The target is a deazaflavin-dependent nitroreductase from Actinomycetes.

Target sequence: MSMPGDIREINRSVIEEFRANGGVVTQLGLENTRVVLLTTTGVKTGLPRTTPLGCFEDGPGRVFVWASAMAAPAHPAWYRNLAANPRVTIELGTGSGTVEHYEAIATTAEGAERERLLGVLKEARPHIAAHQDRTDREIPVVVVEYRSQAT

Starting binder sequence: FDFDKWIDEVTDSPRIRFIGKIFARLIKNNFPEKYLEEKILELKELFSEVINKGMPLSDVAEHVYLGREDPNDN

In silico complex, binder last:
Amino acid sequence: MSMPGDIREINRSVIEEFRANGGVVTQLGLENTRVVLLTTTGVKTGLPRTTPLGCFEDGPGRVFVWASAMAAPAHPAWYRNLAANPRVTIELGTGSGTVEHYEAIATTAEGAERERLLGVLKEARPHIAAHQDRTDREIPVVVVEYRSQAT
Amino acid sequence: FDFDKWIDEVTDSPRIRFIGKIFARLIKNNFPEKYLEEKILELKELFSEVINKGMPLSDVAEHVYLGREDPNDN
């Protein structure tokens, strides 16, 4: 079996499993990770671009994601896309074998909200939070709001 | 540093070997060359924690894979 190493092929395989398996991904060791699919609008192309992300719950209809990409020296394209166009879609597993799709708004957290969410991240995933120490860019914390809490 | 040779030497787990080699190739294919040594050694440290300290493989996958993309995805 040839060893995959092309991120586009790997992401395609993960996305296919996510959608076919009710939002559960088992390949690559992901079986215990909360994975979501975020679709952004490409800044150059105007085309939809779907990226598997880890996410963290922050109340009903609200998650946050951290634009680290293993502390890469540049912001990932999906972050640059949502910074230019905050209208995104998010796909989430229900826990019951189905996937829900939502239109959502992606907002970069600032100030006290950023500090609060970084505290949540540091407590939950300290070695991921340490990515900030390995790059000079301020890694964005992005809040994705996909439904009102009033329901 | 030869991550593929190292991982084969330190564990007999086919799954850990396979996933580790995929992650090493992801790093080599998607980081600028000047960062490769640093990132591969970071990967070695993560897999050492899986093998020797019982860190869940899902923590490594979250660290290394999720949110990664083709850098030309604009």

All structures and changes in binding described here are computed predictions, unconfirmed by measurement.

The first mutant is Asp59→His, in the binder's fourth helix, where the aspartate only grazes target Arg125. Predicted affinity is retained, and the starting binder remains the working design. The histidine lies against Arg125, but binder Ser58 loses a backbone hydrogen bond to target Gly29, so gains and losses may cancel.

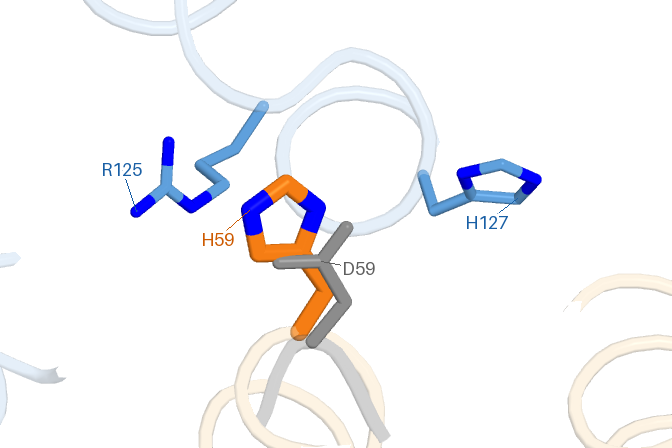
Asp59→His beside target Arg125 and His127, with the old side chain gray, the new one orange and the target's residues blue. Here and below, any dashes link polar atoms that lie close in one sampled model; the description keeps to bonds found in a majority of the models.

Next comes Phe23→Lys, in the second helix, where the ring rests on target Leu28. The resulting binder is predicted to be far looser than the working design and is set aside. It cannot be placed reliably on the target, so its contacts are unknown. A charged side chain is probably a poor cover for the leucine.

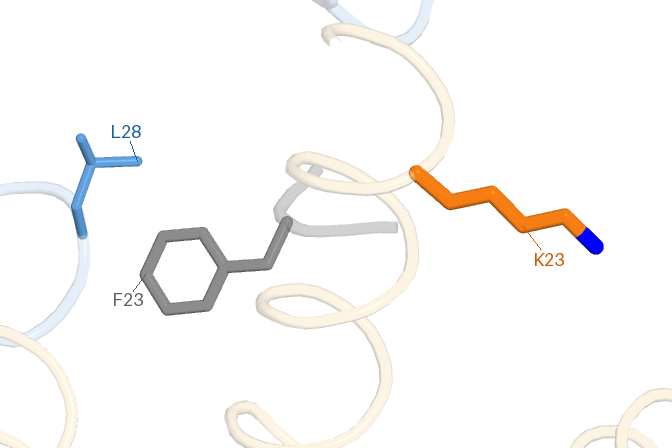
Phe23→Lys near target Leu28, with the mutant laid onto the earlier design's pose.

Val64→Leu enlarges a fourth-helix residue that touches target Met70. On this prediction, the swap would make binding much weaker, so valine stays. Leucine still reaches Met70, but binder Glu42 loses that contact and binder Phe23 comes off target Leu28. The extra bulk likely pushes the neighbouring helices out of position.

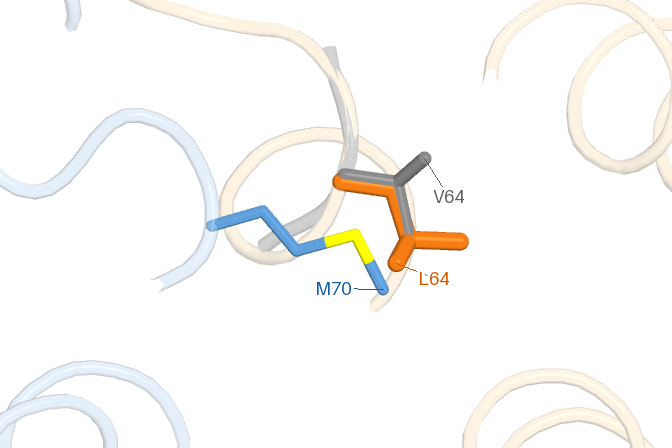
Val64→Leu beside target Met70.

Phe18→Glu + Asp59→His pairs the earlier histidine swap with one in the second helix, where Phe18 lies on target Met3 and Pro4. The pair raises predicted affinity and becomes the working design. Glu18 scarcely reaches Met3, while His59 again meets target Arg125. Since His59 alone was neutral, the gain seems to need the change at 18, alone or in combination. The contacts do not show why giving up the ring helps.

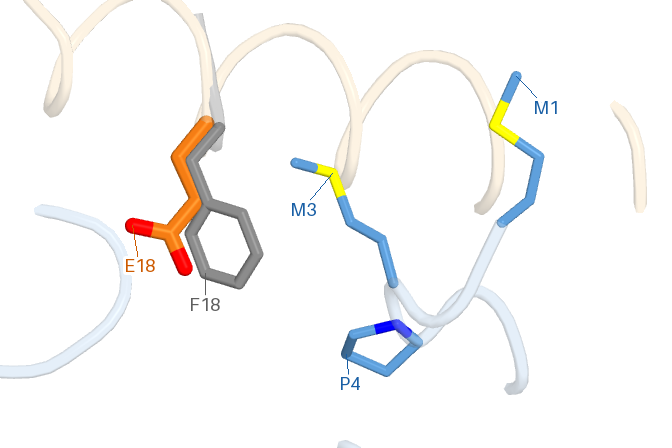
Phe18→Glu near target Met1, Met3 and Pro4.

In Leu57→Trp + Asp70→Asn, the fourth-helix leucine sits against target Gly29, and the aspartate, in the binder's C-terminal tail, touches target Ile7 and Arg8. The pair is expected to weaken binding greatly and is dropped. Trp57 finds no partner beyond Gly29, and Asn70 keeps only Arg8. The bulky indole or the loss of a negative charge near an arginine could be responsible, but the two cannot be separated.

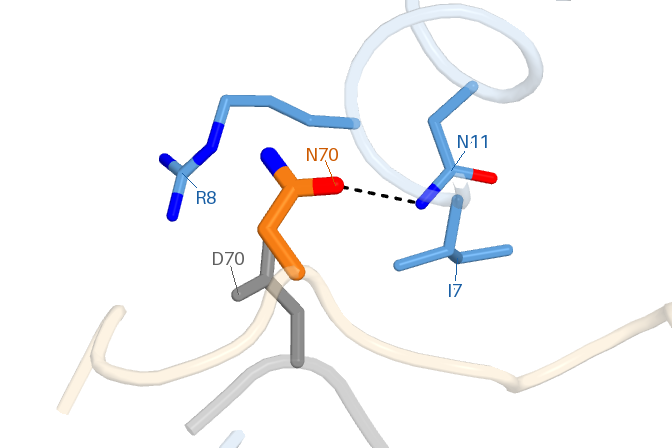
Asp70→Asn beside target Ile7, Arg8 and Asn11.

Glu42→Thr + Ala61→Leu alters two helices. Glu42, in the third, touches target Met70 and forms a salt bridge with target Arg134, while Ala61, in the fourth, touches target Leu30. Predicted affinity turns out far lower, and neither swap is kept. Thr42 still meets Met70 and hydrogen-bonds to Arg134. Leu61 contacts target Leu28 and Gly29 instead, and binder Tyr65 loses Leu28. Crowding at 61 is plausible, though the shorter side chain at 42 may also matter.

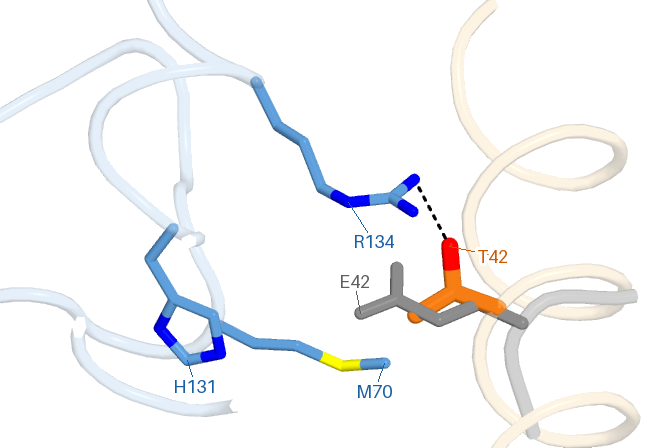
Glu42→Thr beside target Met70, His131 and Arg134.

Glu18→Ile + Arg25→Asn concerns the second helix. Glu18 only brushes target Met3, whereas Arg25 hydrogen-bonds to the Met3 backbone and leans on Met3 and target Gly5. Predicted affinity holds about level, and the working design stands. Ile18 is just as peripheral, and Asn25 preserves the hydrogen bond, which suggests that a shorter donor can do the arginine's job.

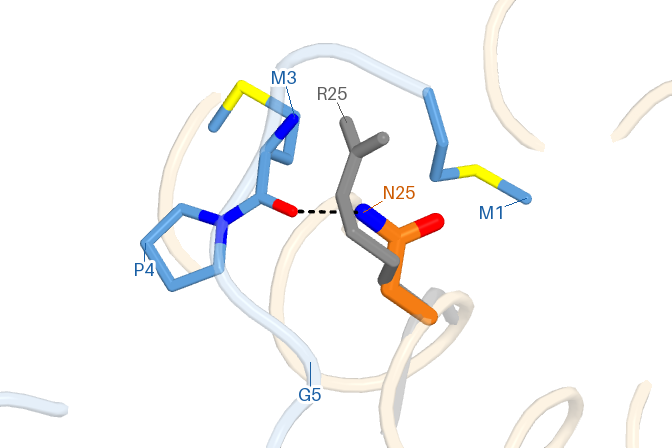
Arg25→Asn beside target Met1, Met3, Pro4 and Gly5.

In Leu26→Arg + Ser58→Asp, the second-helix leucine packs against target Ile7, and the fourth-helix serine skims target Gly29, Asn32 and Thr33. This mutant is modelled as a much looser binder and is discarded. Arg26 still touches Ile7 and Asp58 meets Asn32, but binder Arg25 loses its hydrogen bond to target Met3. A charge against the hydrophobic Ile7 is a likely cost, although Asp58 could share the blame.

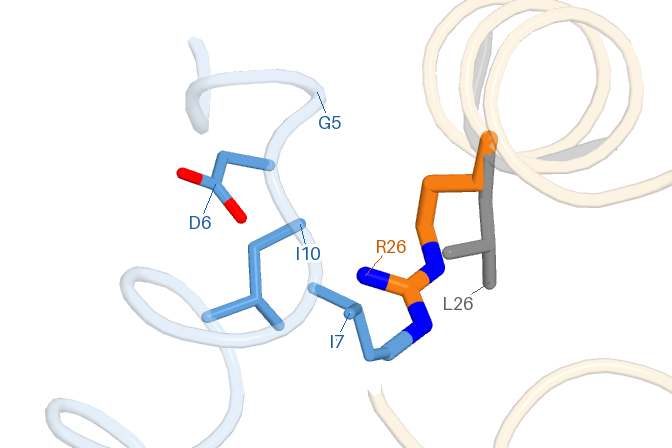
Leu26→Arg beside target Gly5, Asp6, Ile7 and Ile10.

Asp73→Arg reverses a charge in the tail, where the aspartate lies against target Arg49 and its backbone hydrogen-bonds to target Asn81. By this prediction binding would be weaker, so the aspartate stays. The new arginine makes a backbone hydrogen bond to Arg49 but brings its positive charge close to both that residue and target Arg8. Repulsion is the likely explanation.

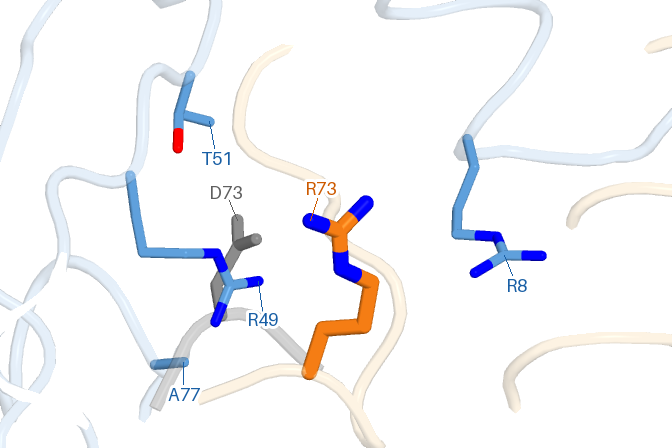
Asp73→Arg among target Arg8, Arg49, Thr51 and Ala77.

His63→Thr replaces a fourth-helix residue that touches target Met70 and His131 and hydrogen-bonds to the latter. The swap raises computed affinity and joins the working design. Threonine gives up those contacts for one with target Ile128, while binder Leu46 reaches target His127 and binder His59 gains a hydrogen bond to target Arg125. The smaller side chain probably lets its neighbours settle closer, which may be worth more than the lost bond.

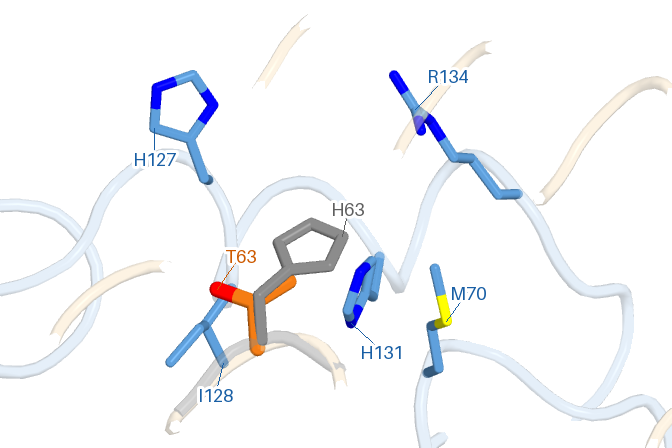
His63→Thr among target Met70, His127, Ile128, His131 and Arg134.

Asn30→Gln lengthens a residue at the end of the second helix that touches target Ile7. It is expected to leave binding about as it is and is not adopted. Glutamine makes the same contact, so the extra methylene seems to add little.

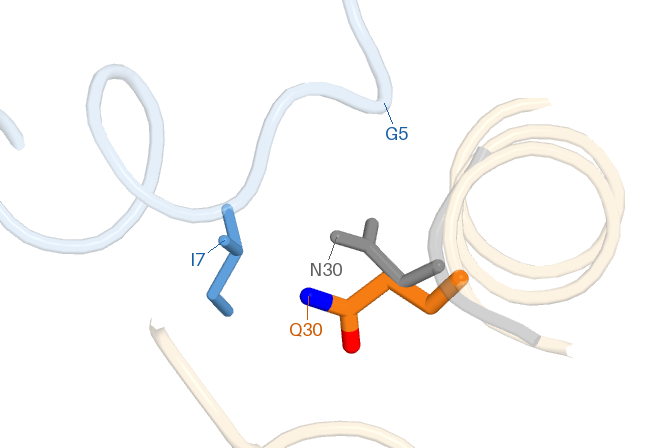
Asn30→Gln beside target Gly5 and Ile7.

Glu42→Tyr replaces the third-helix glutamate, which now touches target Met70, hydrogen-bonds to target His131 and pairs with target Arg134. Predicted affinity comes out essentially unchanged, and Glu42 stays. Tyrosine contacts all three and keeps the hydrogen bond, while binder Glu38 picks up a salt bridge to Arg134. Position 42 apparently need not supply the charge itself.

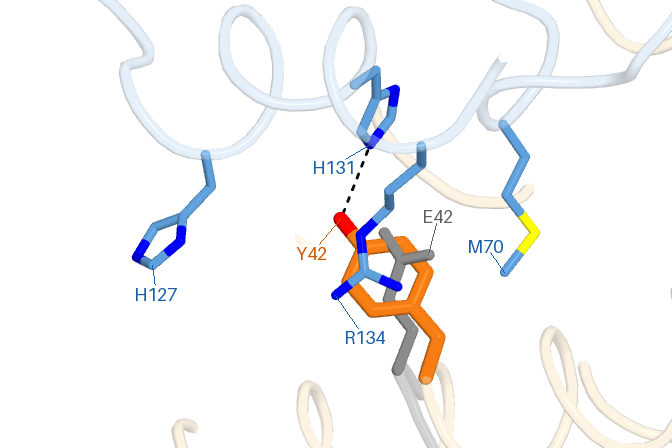
Glu42→Tyr among target Met70, His127, His131 and Arg134.

Ile22→Thr puts a polar group in the second helix, where the isoleucine touches target Pro4 and Leu28. Modelled affinity is retained, with no reason to adopt the swap. Threonine makes only glancing contact with those two and target Ile10, so close packing here appears dispensable.

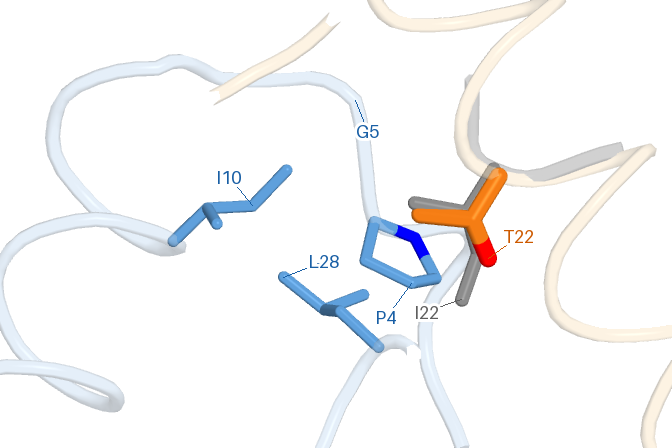
Ile22→Thr near target Pro4, Gly5, Ile10 and Leu28.

Met55→Phe lies in the loop before the fourth helix, where the methionine rests on target His127. The mutant is predicted to bind about as tightly as the working design, which keeps Met55. The ring takes over the His127 contact as binder Leu46 loses its own, perhaps an even trade.

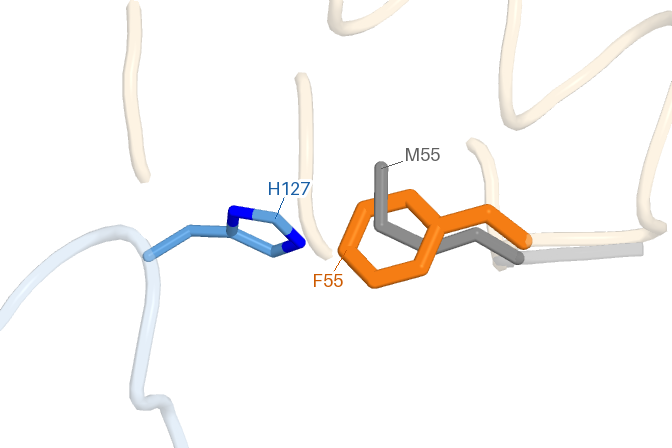
Met55→Phe beside target His127.

Arg68→Met removes a charge from the tail, where the arginine touches target Ile7 and Ala69. On this prediction it would make binding stronger, and it is carried into the working design. Methionine keeps only Ile7, and binder Leu26 gains a contact with target Ile10. A flexible, nonpolar side chain probably suits the isoleucine better, and it may also ease repulsion from the target's arginines around the tail.

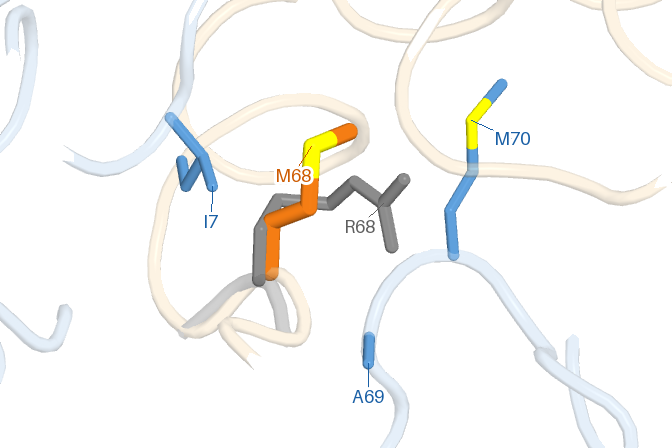
Arg68→Met beside target Ile7, Ala69 and Met70.

Asp70→Tyr replaces a tail residue that now touches only target Ile7. The swap lowers predicted affinity and is left out. Tyrosine lies on a different patch, target Ala72, Pro73 and Ala74, while binder Asp73 and Asn74 lose backbone hydrogen bonds to target Asn81 and Thr45, respectively. The ring seems to draw the tail away from its anchors, and the lost negative charge may count too.

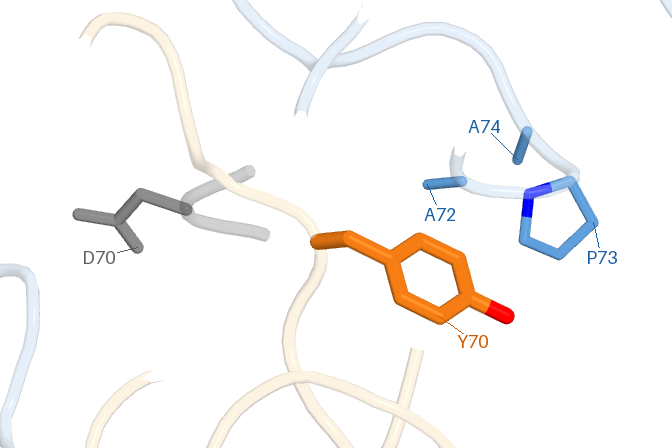
Asp70→Tyr beside target Ala72, Pro73 and Ala74, with the old binder laid onto the new pose.

Glu18→Gly strips the side chain from a second-helix position that by now has no lasting contact with the target. Binding is expected to stay much the same, and Glu18 remains. Glycine just grazes target Met3. The earlier gain therefore probably owed more to removing phenylalanine than to adding glutamate.

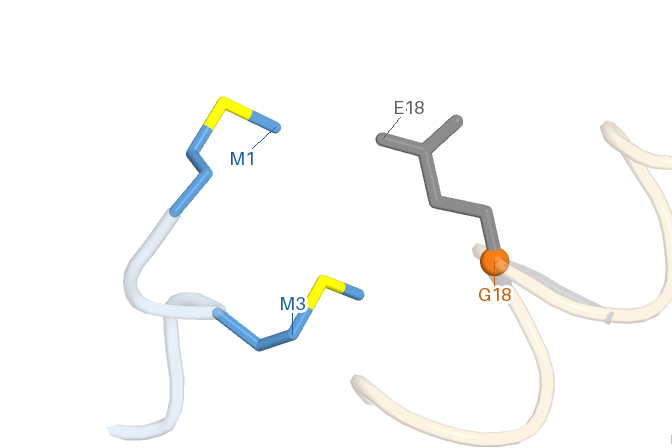
Glu18→Gly near target Met1 and Met3.

Asn72→Asp adds a negative charge to the tail, where the asparagine touches target Arg8. Computed affinity turns out about the same, so the swap is not kept. Aspartate forms a salt bridge with Arg8 and a backbone hydrogen bond to target Arg49. An ion pair on a presumably mobile, exposed tail may gain little over contact with water.

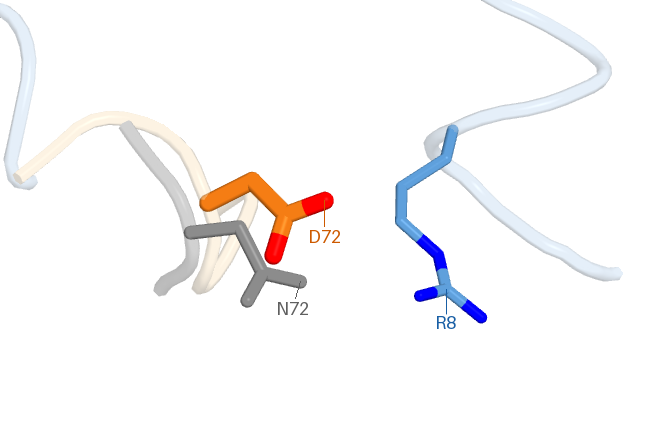
Asn72→Asp beside target Arg8.

The best design overall carries Phe18→Glu + Asp59→His + His63→Thr + Arg68→Met. It is predicted to bind far better than the starting binder, with a confidently modelled interface.

Final binder sequence: FDFDKWIDEVTDSPRIREIGKIFARLIKNNFPEKYLEEKILELKELFSEVINKGMPLSHVAETVYLGMEDPNDN

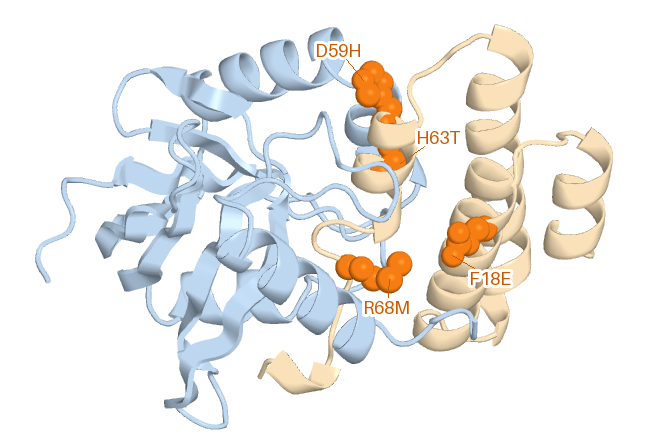
The whole final complex, with the target pale blue, the binder pale orange and the side chains that differ from the start as orange spheres.

The predictions favor a binder that covers this target's hydrophobic patches with nonpolar side chains of the right size: Phe23 on target Leu28, Val64 on target Met70, and Met68, probably with Leu26, on target Ile7. Binder Tyr65 reaches across target Ile7, Ile10, Val14, Leu28 and Leu30 and hydrogen-bonds to Asn11, so it looks central, though it was never varied. Binder position 63 does better with a small threonine against target Ile128 than with histidine. Position 42 accepts glutamate or tyrosine, both long enough to hydrogen-bond to target His131, while positions 18, 22, 25, 30, 55 and 72 allow some latitude. In the tail, the predictions favor keeping Asp70 and Asp73 and the backbone hydrogen bonds that hold it down.

They argue against lysine at binder position 23, extra bulk at 64, tyrosine at 70, positive charge near target Arg8 and Arg49, and probably phenylalanine at 18. Large side chains at binder positions 57 and 61 and charges at 26 and 58 are also suspect, but those were tried only in pairs.